# Binder mutations against the RCK domain of CE2102

An isoleucine on a target loop offers a nonpolar foothold just ahead of a proline and two glutamates. The target is the RCK C-terminal domain of CE2102, an uncharacterized transporter from Corynebacterium efficiens, and a 94-residue minibinder meets it mainly through helices 2 and 3. Every structure and binding effect described here is computed, not measured.

Target sequence: AKNAGVAVQELTGRRVRVTRDDLPAISNIPELLDLEVIVSRVERRGQHDQFIPEEGDRTRLGDILTVVGSDDELERAVGLLGE

Starting binder: NEEDDKEQIVPEETLEKYRKKIKSYSKEAKKLIKLLKKIKHKNKEEILEVVEFILNILIQAKRMVKRKFFKLSRIRRHFKIVALLFQKIDNLLN

Here is the predicted structure of the unmutated complex.
């Protein structure tokens, strides 16, 4: 019988550019898209500093989100959020 | 539990539990930053990046606890991801 290897789930951060204008508030994105991720930071054009999203904050086109999760979840997130 | 997926006013006993958990994780993250500033390590930059993710996620959890009105499933996801990020740091320290 073949031995199954130890399942390894490695988390990382990925920068995703928002290309949609119909997204819910950032805090609701994981639940509404059924993603096991968290948006940890937002980079907005014209702003010097990145910020940590507060409840109620929404994306704008061209925002770059730093999304934390597993590789599988992050690939799903990129496909749903933008590029 | 479906009640965990609804925004609710969270009981004080539960809030205190979360405050202690946030404090413990924050202390550990800050300790790592201080250690890493003093040593050379091949994965130092990647570990510090992961620590930053942890701290940002904990800030969000702290905001939820301060508001006292949130979904229990949401803060649990924050803690789950923080725990997994610490596990990644342990792996990177090898």
């Amino acid at each position: 019988a073949k031995n199954a290897g130890v399942a390894v789930q490695e988390l990382t951060g990925r920068r995703v550019r928002v290309t949609r204008d119909d997204l819910p508030a950032i805090s609701n994105i994981p639940e509404l898209l059924d993603l096991e991720v968290i948006v940890s930071r937002v980079e907005r054009r014209g702003q010097h500093d990145q910020f940590i999203p507060e409840e109620g904050d929404r994306t704008r086109l061209g925002d770059i989100l730093t999304v934390v999760g597993s590789d599988d979840e992050l690939e799903r997130a990129v496909g749903l959020l933008g590029e | 539990n479906e009640e965990d997926d609804k925004e609710q006013i969270v009981p004080e006993e539960t809030l205190e539990k979360y405050r202690k958990k946030i404090k413990s994780y924050s202390k550990e993250a800050k300790k790592l930053i201080k250690l890493l500033k003093k040593i050379k390590h091949k994965n130092k930059e990647e570990i510090l990046e992961v620590v930053e993710f942890i701290l940002n996620i904990l800030i969000q959890a702290k905001r939820m606890v301060k508001r006292k009105f949130f979904k229990l499933s949401r803060i649990r996801r924050h803690f789950k991801i923080v725990a997994l990020l610490f596990q990644k740091i342990d792996n990177l320290l090898n």

Each variant is built on and compared with the reference, the best design so far. Mutations are always in the binder, and target residues are marked as such.

## 1. Gln60 to Glu, Lys80 to Ile

Gln60, on helix 2, hydrogen-bonds to the backbone of target Val39 and rests against target Ile52. Lys80, on helix 3, forms a salt bridge with target Glu36.

The variant comes out far behind in the prediction and is dropped. No reliable complex emerges. Glutamate cannot donate a hydrogen bond as an amide does, and isoleucine cannot form a salt bridge, so either could be responsible.

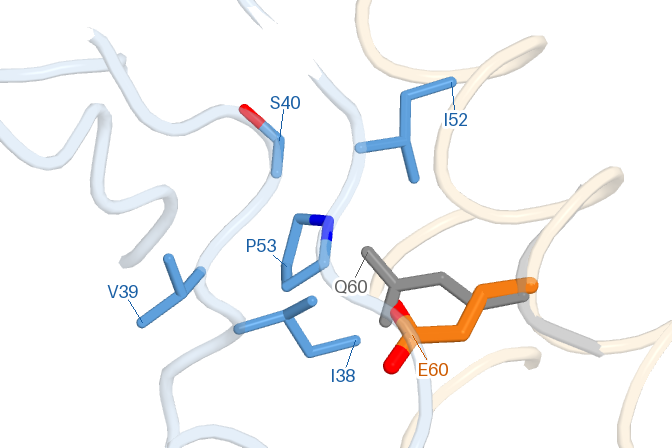
Gln60 to Glu, overlaid on the reference pose near target Val39 and Ile52, with the old side chain gray, the new orange and target residues blue. The close-ups each come from a single predicted structure, whose polar contacts are dashed; the discussion ignores those that don't recur across predictions.

## 2. Gln60 to Asp

Here Gln60, the partner of target Val39 and Ile52, changes alone.

Aspartate is predicted to weaken binding greatly, so glutamine stays. The binder's placement becomes uncertain. A shorter, acidic side chain probably cannot reproduce the backbone hydrogen bond, and its charge may be costly beside a nonpolar residue.

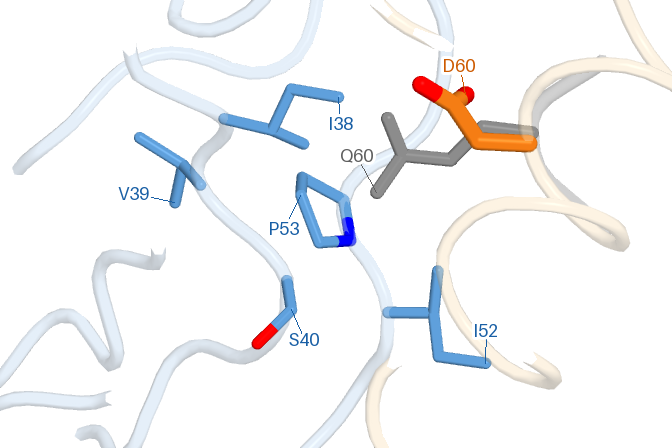
Gln60 to Asp, with target Ile38, Val39 and Ile52.

## 3. Phe53 to Ile, Leu72 to Lys

Phe53, on helix 2, lies across target strand residues Gly13, Thr66 and Val68. Leu72, on helix 3, has no lasting target contact.

This pair falls behind in the prediction and is set aside. Ile53 reaches only target Val68, while binder Lys80 loses its salt bridge and binder Lys88 its packing against target Leu11. A broad ring may cover the space over glycine better, though Lys72 could also contribute.

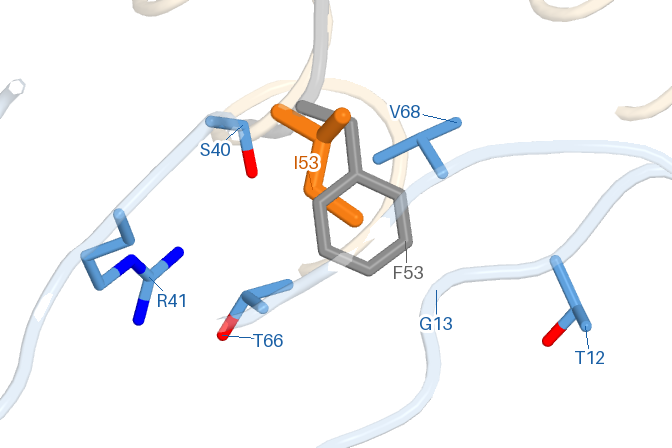
Phe53 to Ile, beside target Gly13, Thr66 and Val68.

## 4. Arg63 to Ile

From helix 2, Arg63 hydrogen-bonds to the backbone of target Ile52 and Pro53 and lies against target Ile52 and Glu54.

Predicted binding is much weaker, and arginine remains. Ile63 touches only target Glu54, and binder Arg77 and Lys80 lose, respectively, packing and a salt bridge with target Glu36. The likely cause is that isoleucine's side chain offers no donors to the loop's carbonyls.

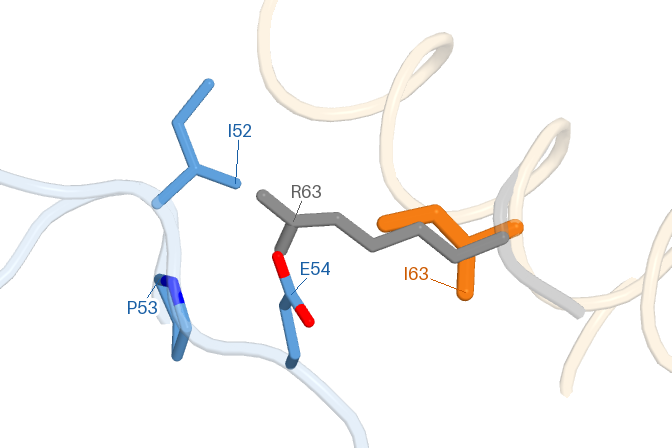
Arg63 to Ile, against target Ile52, Pro53 and Glu54.

## 5. Ile59 to Pro, Arg77 to Met

Ile59, on helix 2, touches target Ile52. Arg77, on helix 3, lies along target Pro30, Glu36 and Ile38 and forms salt bridges with target Glu31 and Glu36.

The prediction puts this variant far behind, leaving the reference unchanged. It yields no dependable binding geometry. Proline may disrupt the helix, and methionine removes a complementary charge, but their effects cannot be separated.

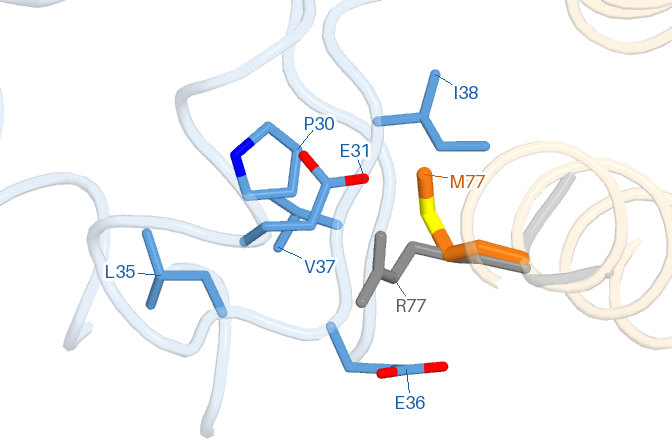
Arg77 to Met, overlaid on the reference pose near target Pro30, Glu31 and Glu36.

## 6. Arg74 to Pro, Leu85 to Asn

Both positions are on helix 3. Arg74 hydrogen-bonds to target Ser27 and Asn28 and pairs with target Glu31 and Glu55. Leu85 contacts target Leu11 and Val68.

Together these mutations are predicted to weaken binding sharply, and neither is kept. The binder sits differently, with neither new residue steadily touching the target. A distorted helix, lost hydrophobic packing or both could explain this.

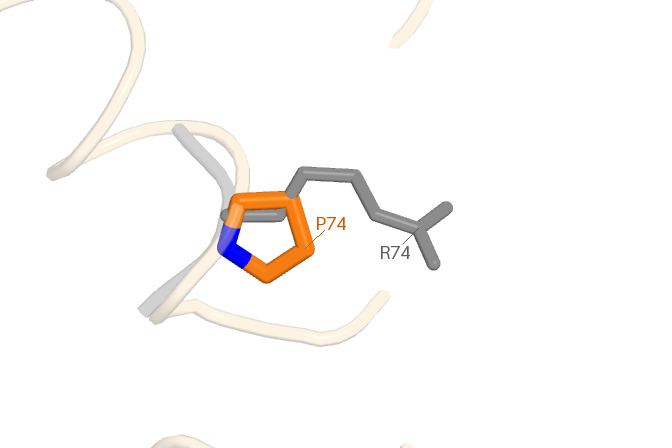
Arg74 to Pro, with the old binder overlaid on the new pose and no target residue near enough to draw.

## 7. Met64 to Lys

Met64, on helix 2, only grazes target Glu55.

Lysine comes out far behind in the prediction and is discarded. It forms a salt bridge with target Glu55, but the binder shifts: its Arg74 stops packing against target Ser27, and its Arg77 loses the bridge to target Glu31. The new charge pair apparently fails to repay the rearrangement.

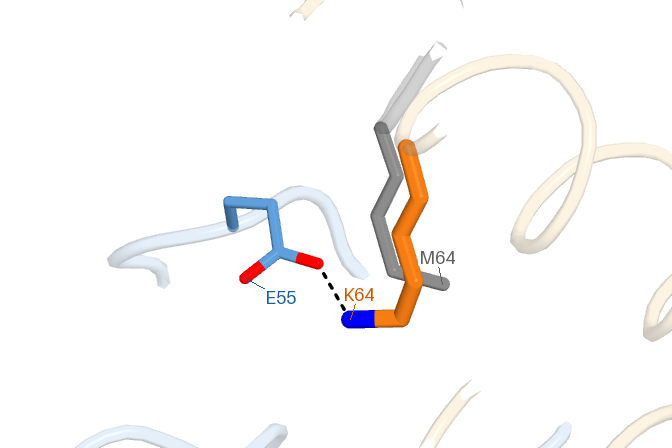
Met64 to Lys, next to target Glu55.

## 8. Arg74 to Gln, Lys88 to Thr

Arg74 makes polar contacts with target Ser27, Asn28, Glu31 and Glu55. Lys88, late in helix 3, leans on target Leu11 and hydrogen-bonds to its backbone.

The variant comes out ahead in the prediction and becomes the reference. Gln74 merely brushes target Ser27 and Glu55, as Thr88 does target Val8 and Leu11. Binder Arg77 loses its bridge to target Glu31 and its packing against target Glu36, while binder Asp5 approaches the like-charged target Glu31. These contacts do not explain the gain, and neither mutation can be credited alone.

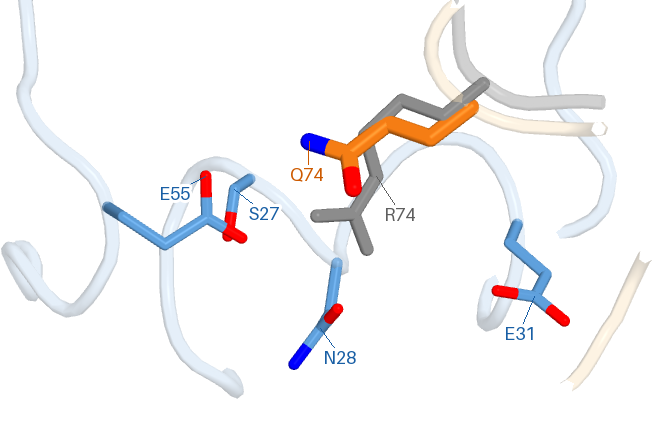
Arg74 to Gln, among target Ser27, Asn28, Glu31 and Glu55.

## 9. Val50 to Leu

Val50 sits on helix 2 without a persistent target contact.

Leucine is predicted to strengthen binding greatly and joins Gln74 and Thr88 in the reference. Leu50 lightly touches target Leu11 and Thr12, and binder Thr88 now rests against target Glu10. The longer side chain may help seat this edge of the interface, although such modest contacts hardly account for the size of the effect.

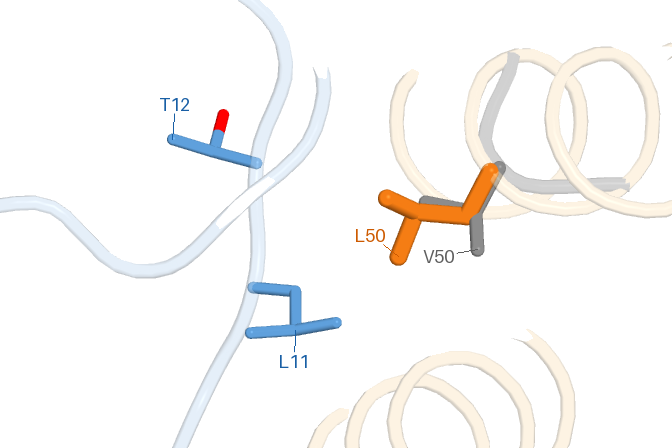
Val50 to Leu, near target Leu11 and Thr12.

## 10. Phe53 to Leu, Gln74 to Tyr

Phe53 covers target Gly13, Thr66 and Val68, while Gln74 skims target Ser27 and Glu55.

Predicted binding weakens, so the reference stands. Leu53 retains only target Val68. Tyr74 settles against target Ser27 and Ile38, and binder Ile57, Arg63 and Met64 gain packing. Losing the ring at position 53 may outweigh these additions, though tyrosine's own effect is unknown.

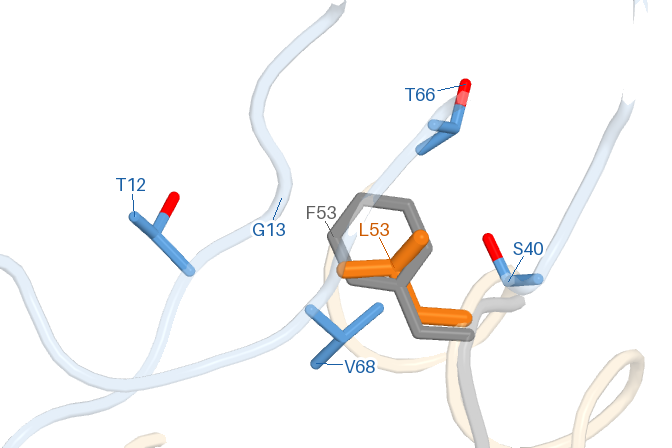
Phe53 to Leu, with target Gly13, Thr66 and Val68.

## 11. Asn56 to Ser, Ile57 to Val

On helix 2, Asn56 touches target Arg41 and Ile52, and Ile57 touches target Ile38.

The prediction is about level, and the reference is retained. Ser56 still reaches target Ile52, though not target Arg41, and Val57 keeps its contact. Smaller side chains of similar character appear to be tolerated here.

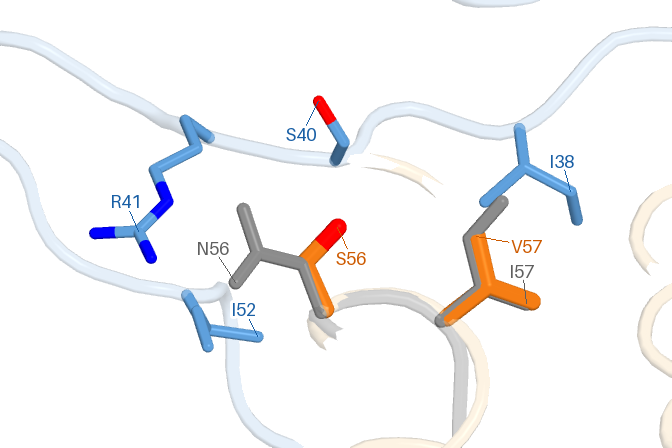
Asn56 to Ser and Ile57 to Val, beside target Ile38, Arg41 and Ile52.

## 12. Gln60 to Leu

Gln60 combines packing against target Ile52 with a hydrogen bond to the backbone of target Val39.

Leucine lands far behind in the prediction and is not adopted. It preserves the packing, and binder Ile57 gains contact with target Val68, but the hydrogen bond disappears. This suggests that nonpolar contact cannot replace the amide's bond to the strand.

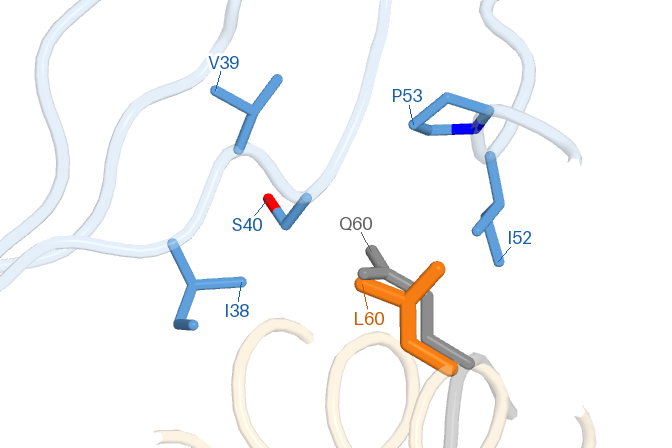
Gln60 to Leu, facing target Val39 and Ile52.

## 13. Gln60 to Asn, Thr88 to Phe

Gln60 and Thr88 hydrogen-bond to the target backbone at Val39 and Leu11, respectively. Thr88 also contacts target Glu10.

A large loss of binding is predicted, and both mutations are dropped. The complex is too uncertain for its contacts to be read. Asparagine keeps the amide but may be too short, while phenylalanine adds bulk and removes a hydroxyl.

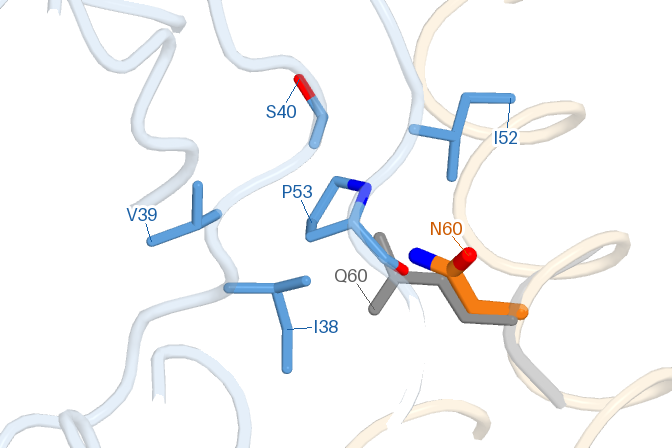
Gln60 to Asn, overlaid on the reference pose near target Val39 and Ile52.

## 14. Phe53 to Tyr, Ile81 to Leu

Phe53 spans target Gly13, Thr66 and Val68. Ile81, on helix 3, meets target Leu11 and Ile38.

In the prediction this variant trails the reference, which stays. Tyr53 keeps the same partners, and Leu81 adds target Val37, so the contacts give no clear explanation. The extra hydroxyl or the altered branching may fit less well.

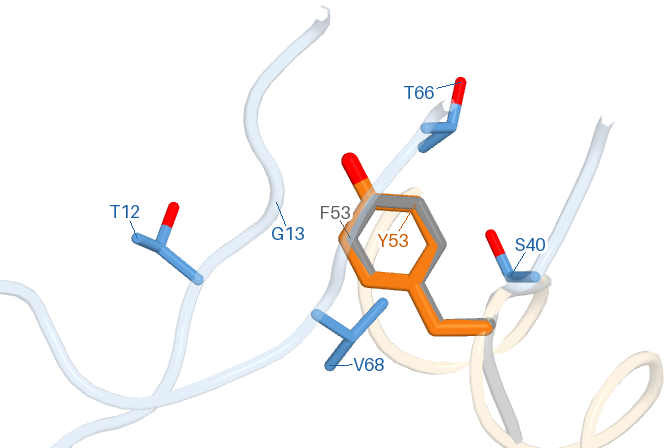
Phe53 to Tyr, over target Gly13, Thr66 and Val68.

## 15. Leu50 to Asp, Gln60 to Lys

Leu50 brushes target Leu11 and Thr12, and Gln60 engages target Val39 and Ile52.

The pair is predicted to weaken binding severely and is not carried forward. No trustworthy bound arrangement results. Both mutations introduce charge near nonpolar target residues, where shedding water is probably costly.

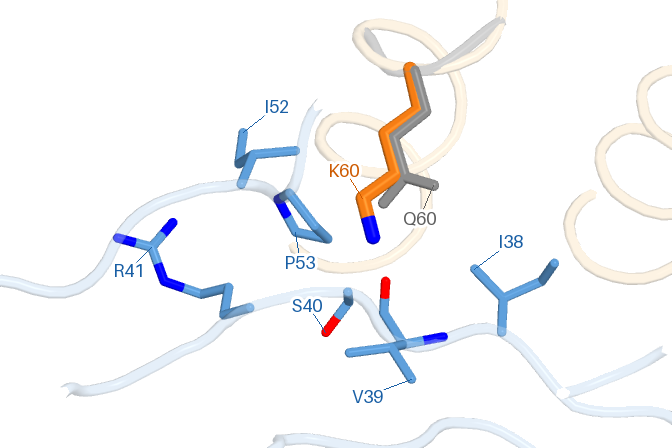
Gln60 to Lys, overlaid on the reference pose near target Val39, Arg41 and Ile52.

## 16. Arg63 to Val, Lys80 to Glu

Arg63 bonds to the backbone of target Ile52 and Pro53 and, in this reference, forms a salt bridge with target Glu54. Lys80 pairs with target Glu36.

This variant comes out far behind in the prediction, so both basic residues stay. Its position on the target is unresolved. Valine cannot supply arginine's hydrogen bonds, and Glu80 would probably repel target Glu36.

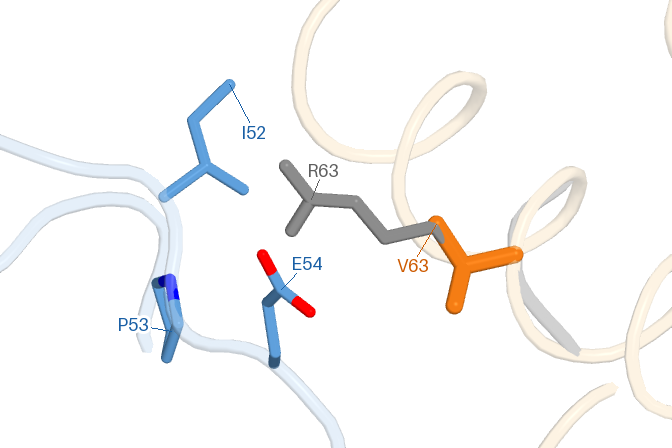
Arg63 to Val, overlaid on the reference pose near target Ile52, Pro53 and Glu54.

## 17. Phe53 to Leu, Ile81 to Leu

Phe53 rests on target Gly13, Thr66 and Val68, and Ile81 on target Leu11 and Ile38.

Much weaker binding is predicted, and the reference holds. Leu53 touches only target Val68, although Leu81 adds target Val37 and Val68, and binder Ile57 also reaches the latter. Variant 14 differs only in having Tyr53 and loses less, which points to the value of an aromatic ring there.

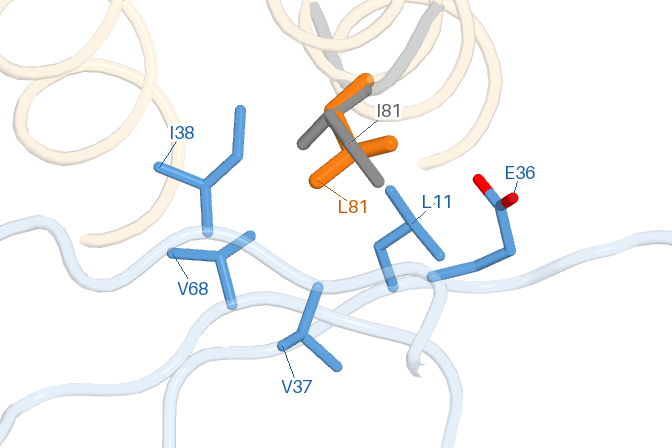
Ile81 to Leu, among target Leu11, Val37, Ile38 and Val68.

## What the target wants from a binder

The best design is variant 9, which carries Val50 to Leu, Arg74 to Gln and Lys88 to Thr and comes out far ahead of the start in the prediction.

Final binder: NEEDDKEQIVPEETLEKYRKKIKSYSKEAKKLIKLLKKIKHKNKEEILELVEFILNILIQAKRMVKRKFFKLSQIRRHFKIVALLFQTIDNLLN

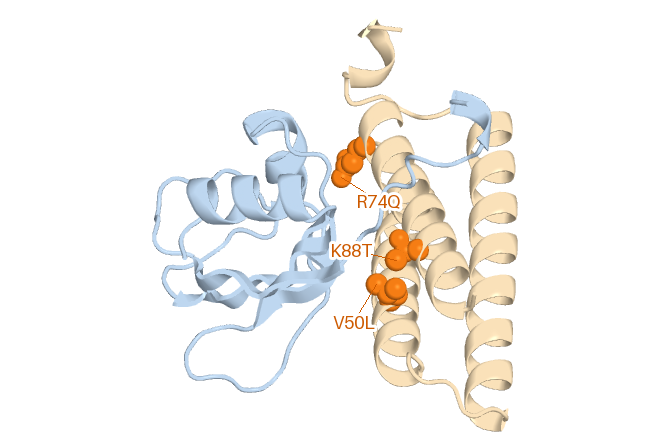
The final complex, with the target pale blue, the binder pale orange and side chains that differ from the start as orange spheres.

The predictions most clearly favor binder side chains that hydrogen-bond to the target backbone: Gln60 for target Val39, and Arg63 for target Ile52 and Pro53. They also favor leucine at binder position 50 and, on the evidence of paired mutations, phenylalanine at 53.

On helix 3, where no mutation is tested alone, the favored design sets nonpolar Ile81, Leu84 and Leu85 against target Leu11, and basic Arg77 and Lys80 against target Glu36. Binder Gln74 and Thr88 are preferred as a pair. Back on helix 2, positions 56 and 57 tolerate modest trimming.

The predictions argue against replacing binder Gln60 or Arg63 and, less directly, against putting proline in the contacting helices. An added contact is no assurance of progress, especially when it shifts the binder, as lysine at position 64 does.